# Fitting a helical minibinder to ArsR1

The site on ArsR1 poses a problem of mixed chemistry: aromatic and aliphatic side chains lie among serines, histidines and charged residues. A binder has to cover the nonpolar surface while leaving the polar groups either a partner or access to water. The candidate here is an 81-residue minibinder. All structures and binding effects described come from computation, not measurement.

Target sequence: MTAHKEHLGEEHDALVKRGQSHVPDEKTAKELSELFKVVSDPTRIKILWAIGGGEVCVCCISELLGMSVSAVSHQLKTLRQAHLVKARREGRNIYYSLDDHHVKILLDVLLEHMEE

Starting binder: SEEEKKELARTLIPAAEYFVENTKDEDEKLGAYLILVLAHKYLKDSGFKYSVKRLKEYVETIKDDPQAKEIEEIVEKIENS

In silico complex, binder last:
């Protein structure tokens, strides 16, 4: 029973305590829950990837991902209702961009690795 | 900025660990594991390989979910980048 074994446990305990100090209030927990559910769906990840560089129209996302326009539109409606994307109308075109800065920062991390 | 991204990654790790330990929702849990992979990859810390191992082990427990297998494939792409 050596002190260095307990030192290895100290780093784990510090991470748990950091998580406990970051235990979110009810509103933050709901936002995190929605974020985690969004990223668990690979189709939604791919759509968020397509948007993450700026504004993208539905037809561009459809072409990029090989999905029908109706399938992309359905996913974007879900994402918009969850407040993860926002829509901007310009003439007959609708453009989507990220609505929440923490989702955008997450996607910047993903995009950095995707371009490799 | 780069420091804002690093701070976000450091903040997301304990939040995702909390959800991994406490959630009963399979989608939340899968997403939390993916967030751990991404955050550790971004920080380039020693936790990255373990986060990938944990996600793969979880995907095996829900092997009937084809979306979970797709997430695993995305993670393998990240691992090899």
């Amino acid at each position: 029973m050596t002190a260095h074994k307990e030192h290895l446990g100290e780093e784990h305990d510090a991470l748990v305590k950091r998580g406990q100090s970051h235990v979110p209030d009810e509103k933050t927990a709901k936002e995190l829950s929605e974020l985690f559910k969004v990223v668990s769906d690979p189709t939604r990840i791919k759509i968020l990837w397509a948007i993450g560089g700026g504004e993208v129209c539905v037809c561009c996302i459809s072409e990029l991902l090989g999905m029908s326009v109706s399938a992309v539109s359905h996913q974007l409606k879900t994402l918009r209702q969850a407040h993860l994307v926002k829509a901007r109308r310009e003439g007959r075109n609708i453009y989507y961009s990220l609505d929440d800065h923490h989702v955008k920062i997450l996607l910047d991390v993903l995009l950095e690795h995707m371009e490799e | 900025s780069e420091e804002e991204k690093k701070e976000l990654a450091r903040t997301l790790i304990p939040a995702a660990e909390y959800f991994v330990e406490n959630t009963k929702d399979e989608d939340e849990k899968l997403g939390a594991y993916l967030i751990l992979v991404l955050a550790h990859k971004y920080l380039k810390d020693s936790g990255f390989k373990y986060s990938v191992k944990r996600l793969k082990e979880y995907v095996e427990t829900i092997k009937d979910d084809p979306q979970a297998k797709e997430i695993e494939e995305i993670v393998e792409k990240i691992e090899n980048s």

Each variant is made from, and compared with, the working design, meaning the best binder so far. Target residues are identified as such, and all others belong to the binder.

## Helices 2 and 4 across the target's F36 and P42

Once A32Y+Q67M+S81H is introduced, the predicted interaction weakens sharply. In the starting design, A32 rests against target F36, Q67 meets target P42, and the terminal S81 grazes target H113 and E116. The variant has no reliable bound arrangement. Tyrosine may be too large for the alanine's space, but the three changes cannot be separated.

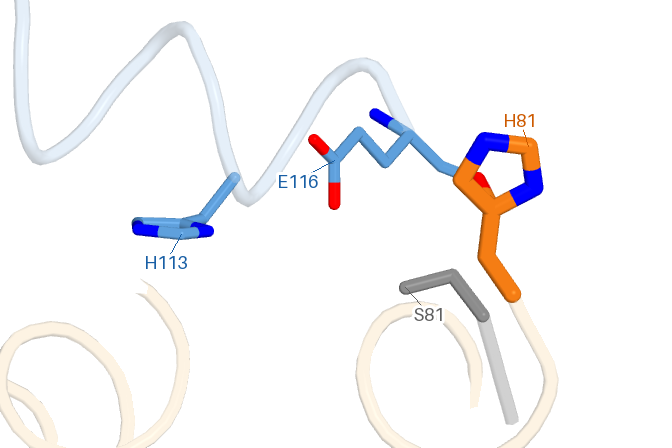
S81H, with the old side chain in gray, the new one in orange, and target H113 and E116 in blue. Only one of the repeated predictions is pictured each time, with dashes for its possible hydrogen bonds; the text goes by what most predictions agree on, which may be fewer bonds.

Model output for K5E+E28W+I71Y: severely impaired binding. E28 ordinarily hydrogen-bonds to target S33 and lies along target K37, I71 covers target S40 and P42, and K5 sits near target D108. No dependable complex emerges. Two bulky rings and a charge reversal beside an aspartate are all plausible causes.

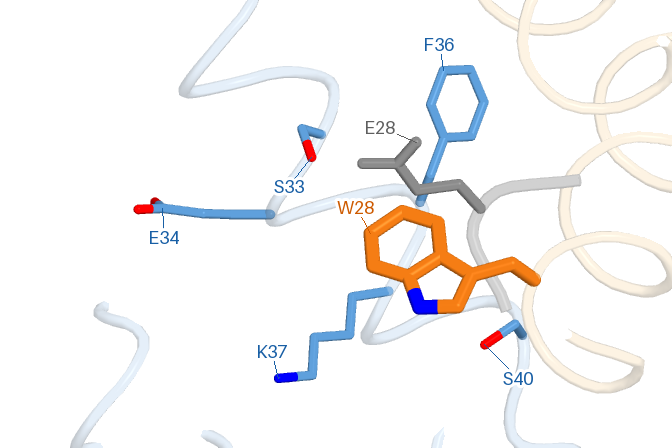
E28W beside target S33, F36, K37 and S40.

Our calculations indicate that L34M+L38E is roughly neutral toward complex formation. M34 only brushes target V39, where leucine sits snugly, and I71 loses its contacts. E38 still lies against target L110 and adds a hydrogen bond to target H113, which may offset those losses. The starting binder remains the working design.

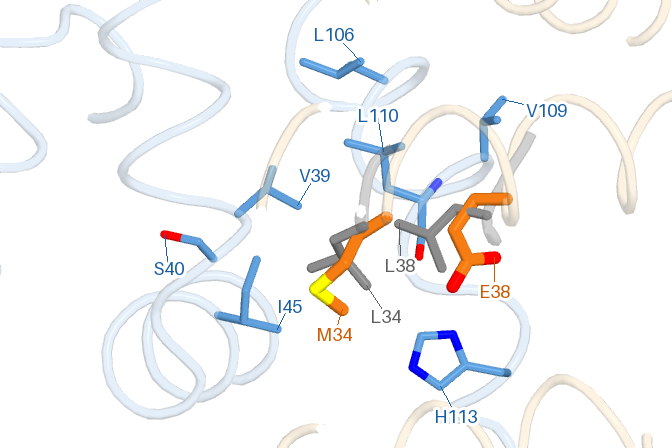
L34M+L38E among target V39, S40, L110 and H113.

Following E28Y+A32W+I71F, the binder is expected to hold the target far less tightly. Aromatic rings replace the glutamate at target S33, the alanine at target F36 and the isoleucine at target P42. The model cannot place this variant with confidence, so crowding is only an inference.

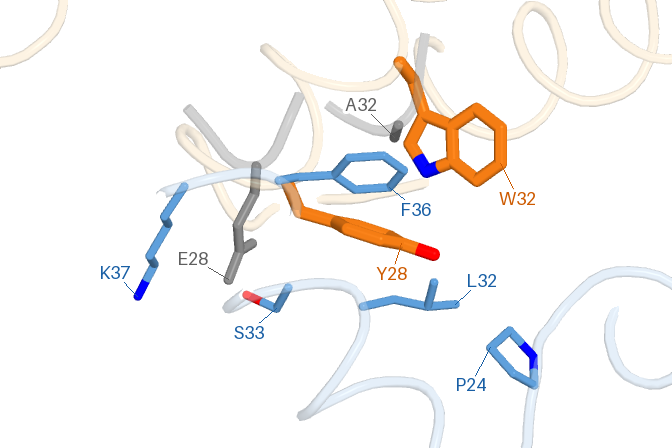
E28Y+A32W near target L32, S33, F36 and K37.

Once D27R+L30I+L34A+L38H is introduced, the modelled interaction becomes much weaker, and the binder's position is uncertain. The original residues contact target K37, S40, V39 and L110, respectively. Arginine may repel the target lysine, while alanine and histidine would offer less nonpolar surface than the leucines they replace.

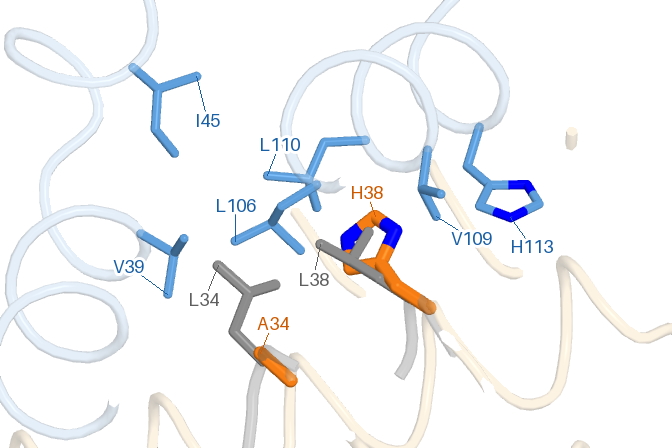
L34A+L38H facing target V39, I45, L110 and H113.

Model output for L34F+Y42F+I71L: improved binding. F34 retains the contact with target V39 and also reaches target I45. F42 stays on target V109 without the hydroxyl, and L71 keeps target S40 but leaves target P42. Broader nonpolar coverage by F34 is a reasonable explanation, although no change is tested alone. This variant becomes the working design.

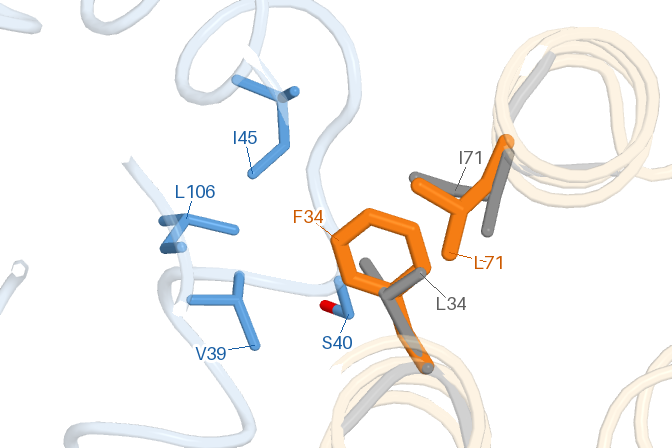
L34F+I71L by target V39, S40 and I45, with the old binder laid onto the new pose.

## Helix 1 along the target's I105

Our calculations indicate that S1G+K5Y+E7A disfavors complex formation. Positions 1 and 7 have no lasting target contact before or after, whereas K5 gives up a salt bridge with target D108 and the tyrosine finds no partner. The binder shifts, separating L8 from target I105 and I74 from target I45. The charge pair may help position helix 1 in this design.

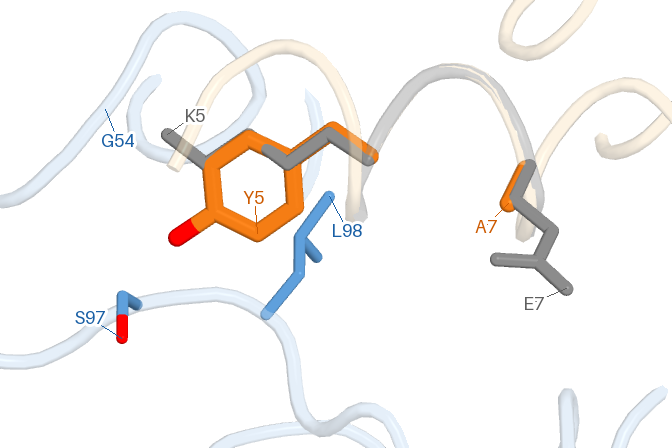
K5Y+E7A with target G54, S97 and L98, the old binder superimposed on the new pose.

Following L8S+Q67N, the binder is predicted to bind more tightly. S8 still touches target I105, and L12 gains contact with target H102. N67 keeps target P42 but loses glutamine's hydrogen bond to the backbone of target S40. Shorter side chains might let the helices settle differently, but the contacts do not clearly explain the gain. Both changes are carried forward.

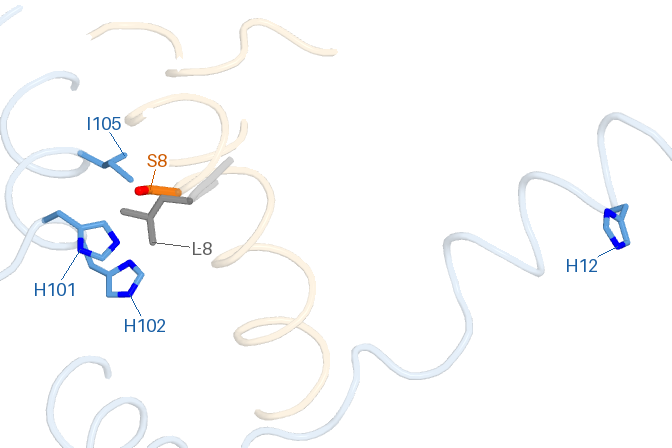
L8S next to target H101, H102 and I105.

## The target's stretch from S33 to K46

Once E28S+N67Q is introduced, the computed interaction weakens greatly. S28 still hydrogen-bonds to target S33 but no longer lies along target K37, and A16 loses target F36. The restored Q67 stays on target P42. A hydrogen bond alone may not replace glutamate's length and charge, though the reversal at 67 could share the blame.

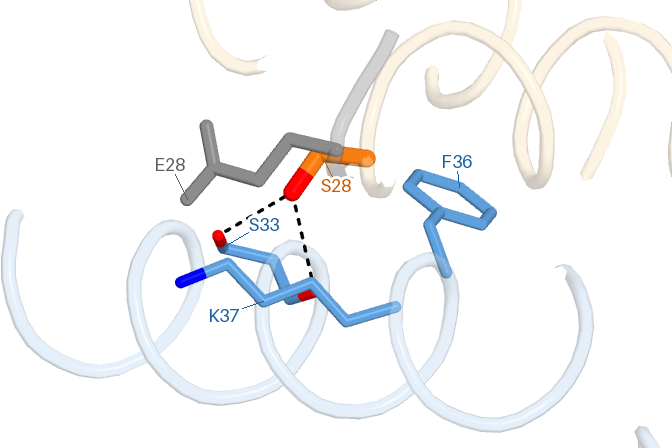
E28S alongside target S33, F36 and K37.

Model output for I74W: stronger binding. Isoleucine only skims target P42 and L110, whereas tryptophan settles against both and extends to target I45, K46 and M114. K77 also gains target M114, while F34 loses target V39. The broad indole appears to fill a largely nonpolar space that isoleucine leaves open. As the only change, W74 earns the credit and joins the working design.

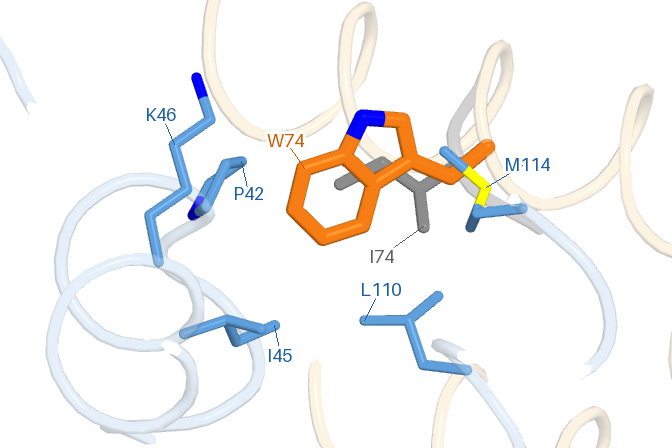
I74W among target P42, I45, K46, L110 and M114.

Our calculations indicate that D27A+K29L+K44R leaves complex formation about as favorable as before. A27 contacts target K37 as aspartate does, and positions 29 and 44 remain without steady partners. D25 loses its salt bridge to target K37, perhaps balanced by F34 and I78 meeting target L110. The variant is not adopted.

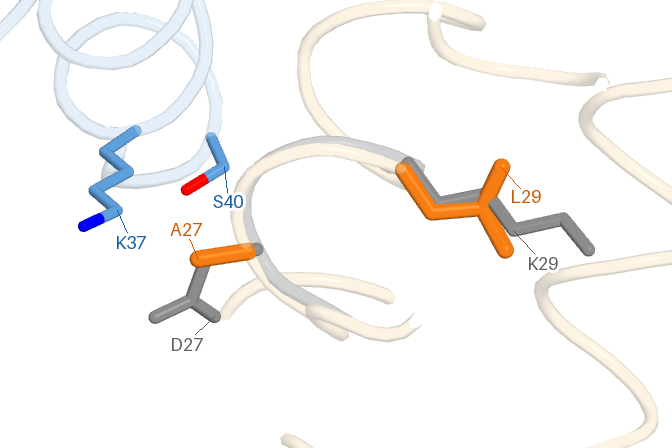
D27A+K29L with target K37 and S40.

## The shared face of helices 1 and 2

Following E4Q+S8D+A32F+E70R, predicted binding is far weaker, with no trustworthy placement of the binder. In the working design, S8 hydrogen-bonds to target H102, A32 abuts target F36, and E70 pairs with target K46, while E4 has no steady contact. A ring at 32 could crowd the interface, and arginine at 70 would put like charges together.

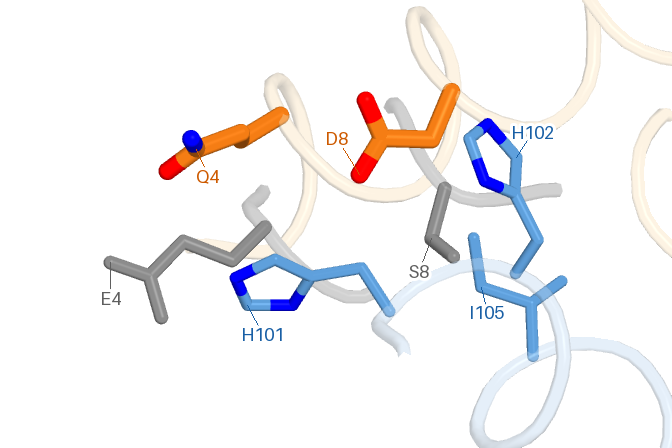
E4Q+S8D near target H101, H102 and I105.

Once L38K is introduced, the modelled interaction weakens steeply. Leucine lies against target L106 and V109. Lysine instead turns to target L110 and hydrogen-bonds to its backbone, while I35 loses target L106 and A16 loses target F36. Since glutamate is tolerated here alongside L34M in an earlier design, the likely trouble is lysine's positive charge or length, and not polarity as such.

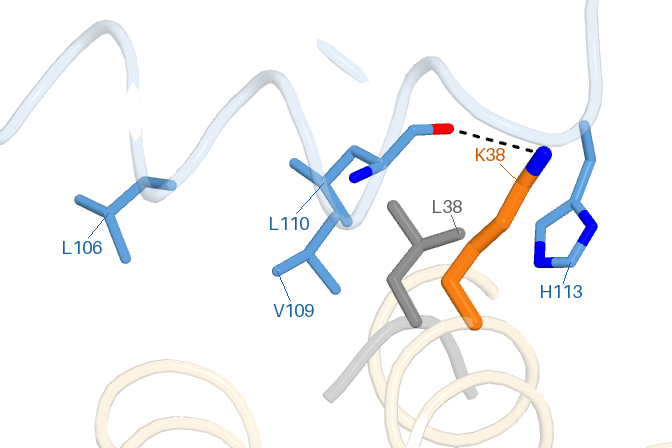
L38K facing target L106, V109, L110 and H113.

Model output for E28H+A32W+K77I: greatly impaired binding. The replaced residues contact target S33 and K37, target F36, and target M114, respectively. No reliable structure is available to inspect, but the result echoes the other variants that put a ring at 28 or 32.

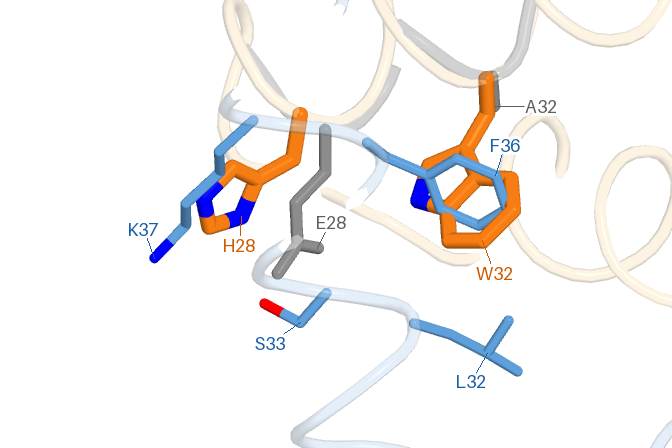
E28H+A32W by target L32, S33, F36 and K37, with the variant laid onto the earlier design's pose.

Our calculations indicate that D27A alone is essentially neutral toward complex formation. Alanine keeps the contact with target K37, and its backbone hydrogen-bonds to target S40, while the salt bridge from D25 to target K37 again disappears. The carboxylate at 27 seems dispensable, but the working design stays as it is.

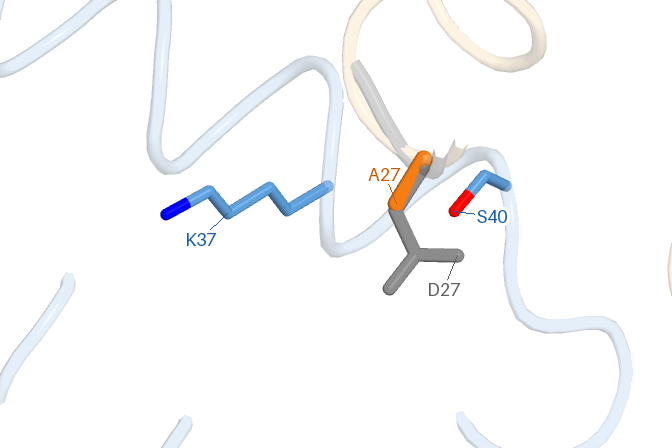
D27A beside target K37 and S40.

Following Y18S+E21L+G31L, the binder is expected to bind much less tightly, and no convincing complex forms. In the working design, Y18 covers target V23 and P24, E21 has no steady partner, and G31 sits just at the surface of target F36, V39 and S40. Either removing the ring or wedging leucine into the glycine's space could be responsible.

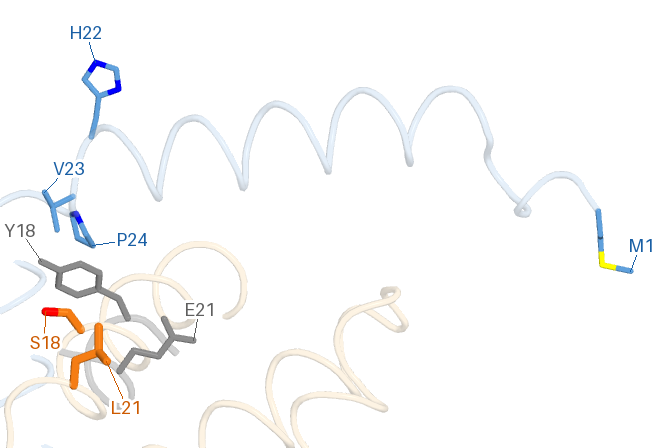
Y18S+E21L near target H22, V23 and P24.

Once Y18N+E28D+L30V is introduced, the predicted interaction weakens. N18 lets go of target V23 and P24. The shorter D28 keeps target K37 and gains a backbone hydrogen bond to target S40, but loses the bond to target S33. V30 stays on target S40. Reduced reach at 18 and 28 is a plausible cause.

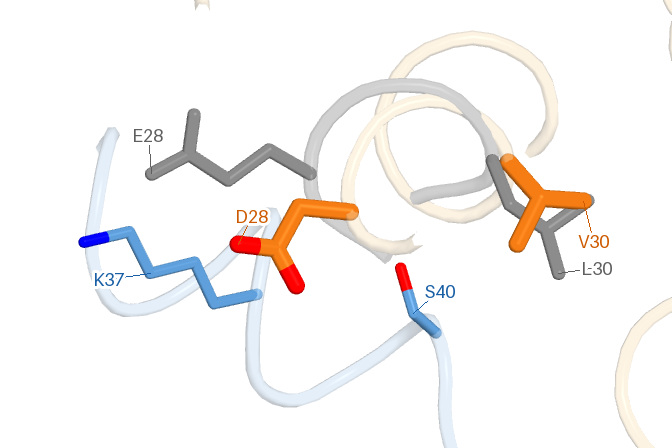
E28D+L30V by target K37 and S40, with the old binder overlaid on the new pose.

Model output for L12I+D27A+I35V+Y50D: improved binding. Position 12 moves from target H102 to target L106. V35 keeps target F36 and trades target L35, V39 and L106 for target L110. A27 remains on target K37, and position 50 stays out of contact. Nearby, E4 gains a hydrogen bond to target H101, while K5 and D25 lose their salt bridges. A better nonpolar fit may outweigh those losses, though no single change can be credited. All four are kept.

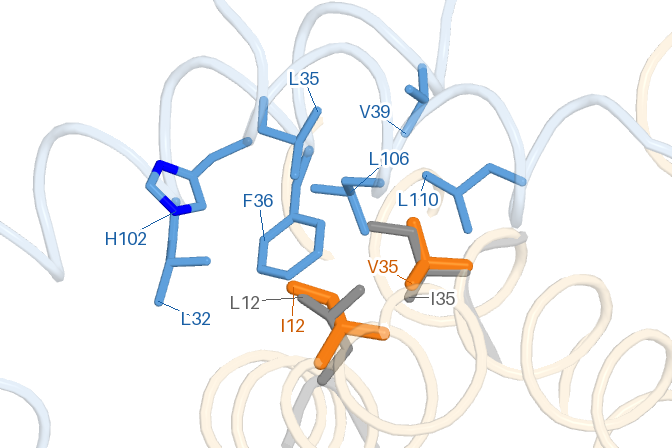
L12I+I35V among target F36, V39, H102, L106 and L110.

## The interface as a whole

The best design overall carries L8S+L12I+D27A+L34F+I35V+Y42F+Y50D+Q67N+I71L+I74W. It is predicted to bind far better than the starting binder, with a confidently modelled interface.

Final binder: SEEEKKESARTIIPAAEYFVENTKDEAEKLGAYFVLVLAHKFLKDSGFKDSVKRLKEYVETIKDDPNAKELEEWVEKIENS

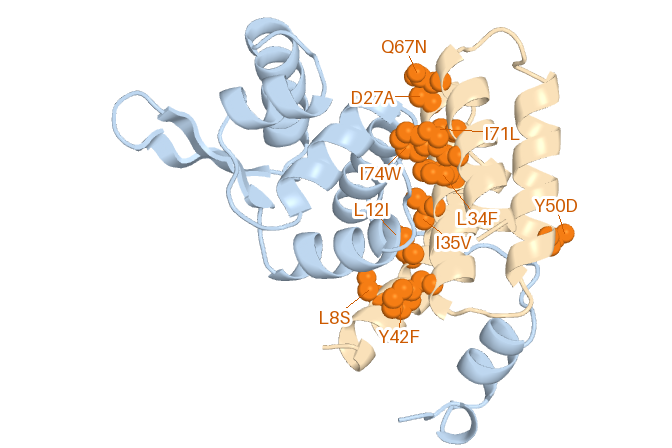
The final complex, with the target in pale blue, the binder in pale orange and side chains that differ from the start as orange spheres.

The predictions favor a mostly nonpolar face whose side chains match the room available. Target F36 is surrounded by the ring of F19 and the compact A16, A32 and V35, while I12 and L38 cover target L106 and L110. Large rings suit other places. The clearest case is W74, against target P42, I45, K46 and M114. F34 on target I45 and Y18 on target V23 and P24 have support only from combined changes.

Among polar contacts, the favored designs keep a glutamate at 28, long enough to span target S33 and K37, and another at 70, paired with target K46. Position 27 needs no charge. The predictions argue directly against lysine at 38. With less certainty, because these changes come in groups, they also argue against bulk at 31 or 32, rings at 28 or 71, a shorter side chain at 18 or 28, and positive charge at 70.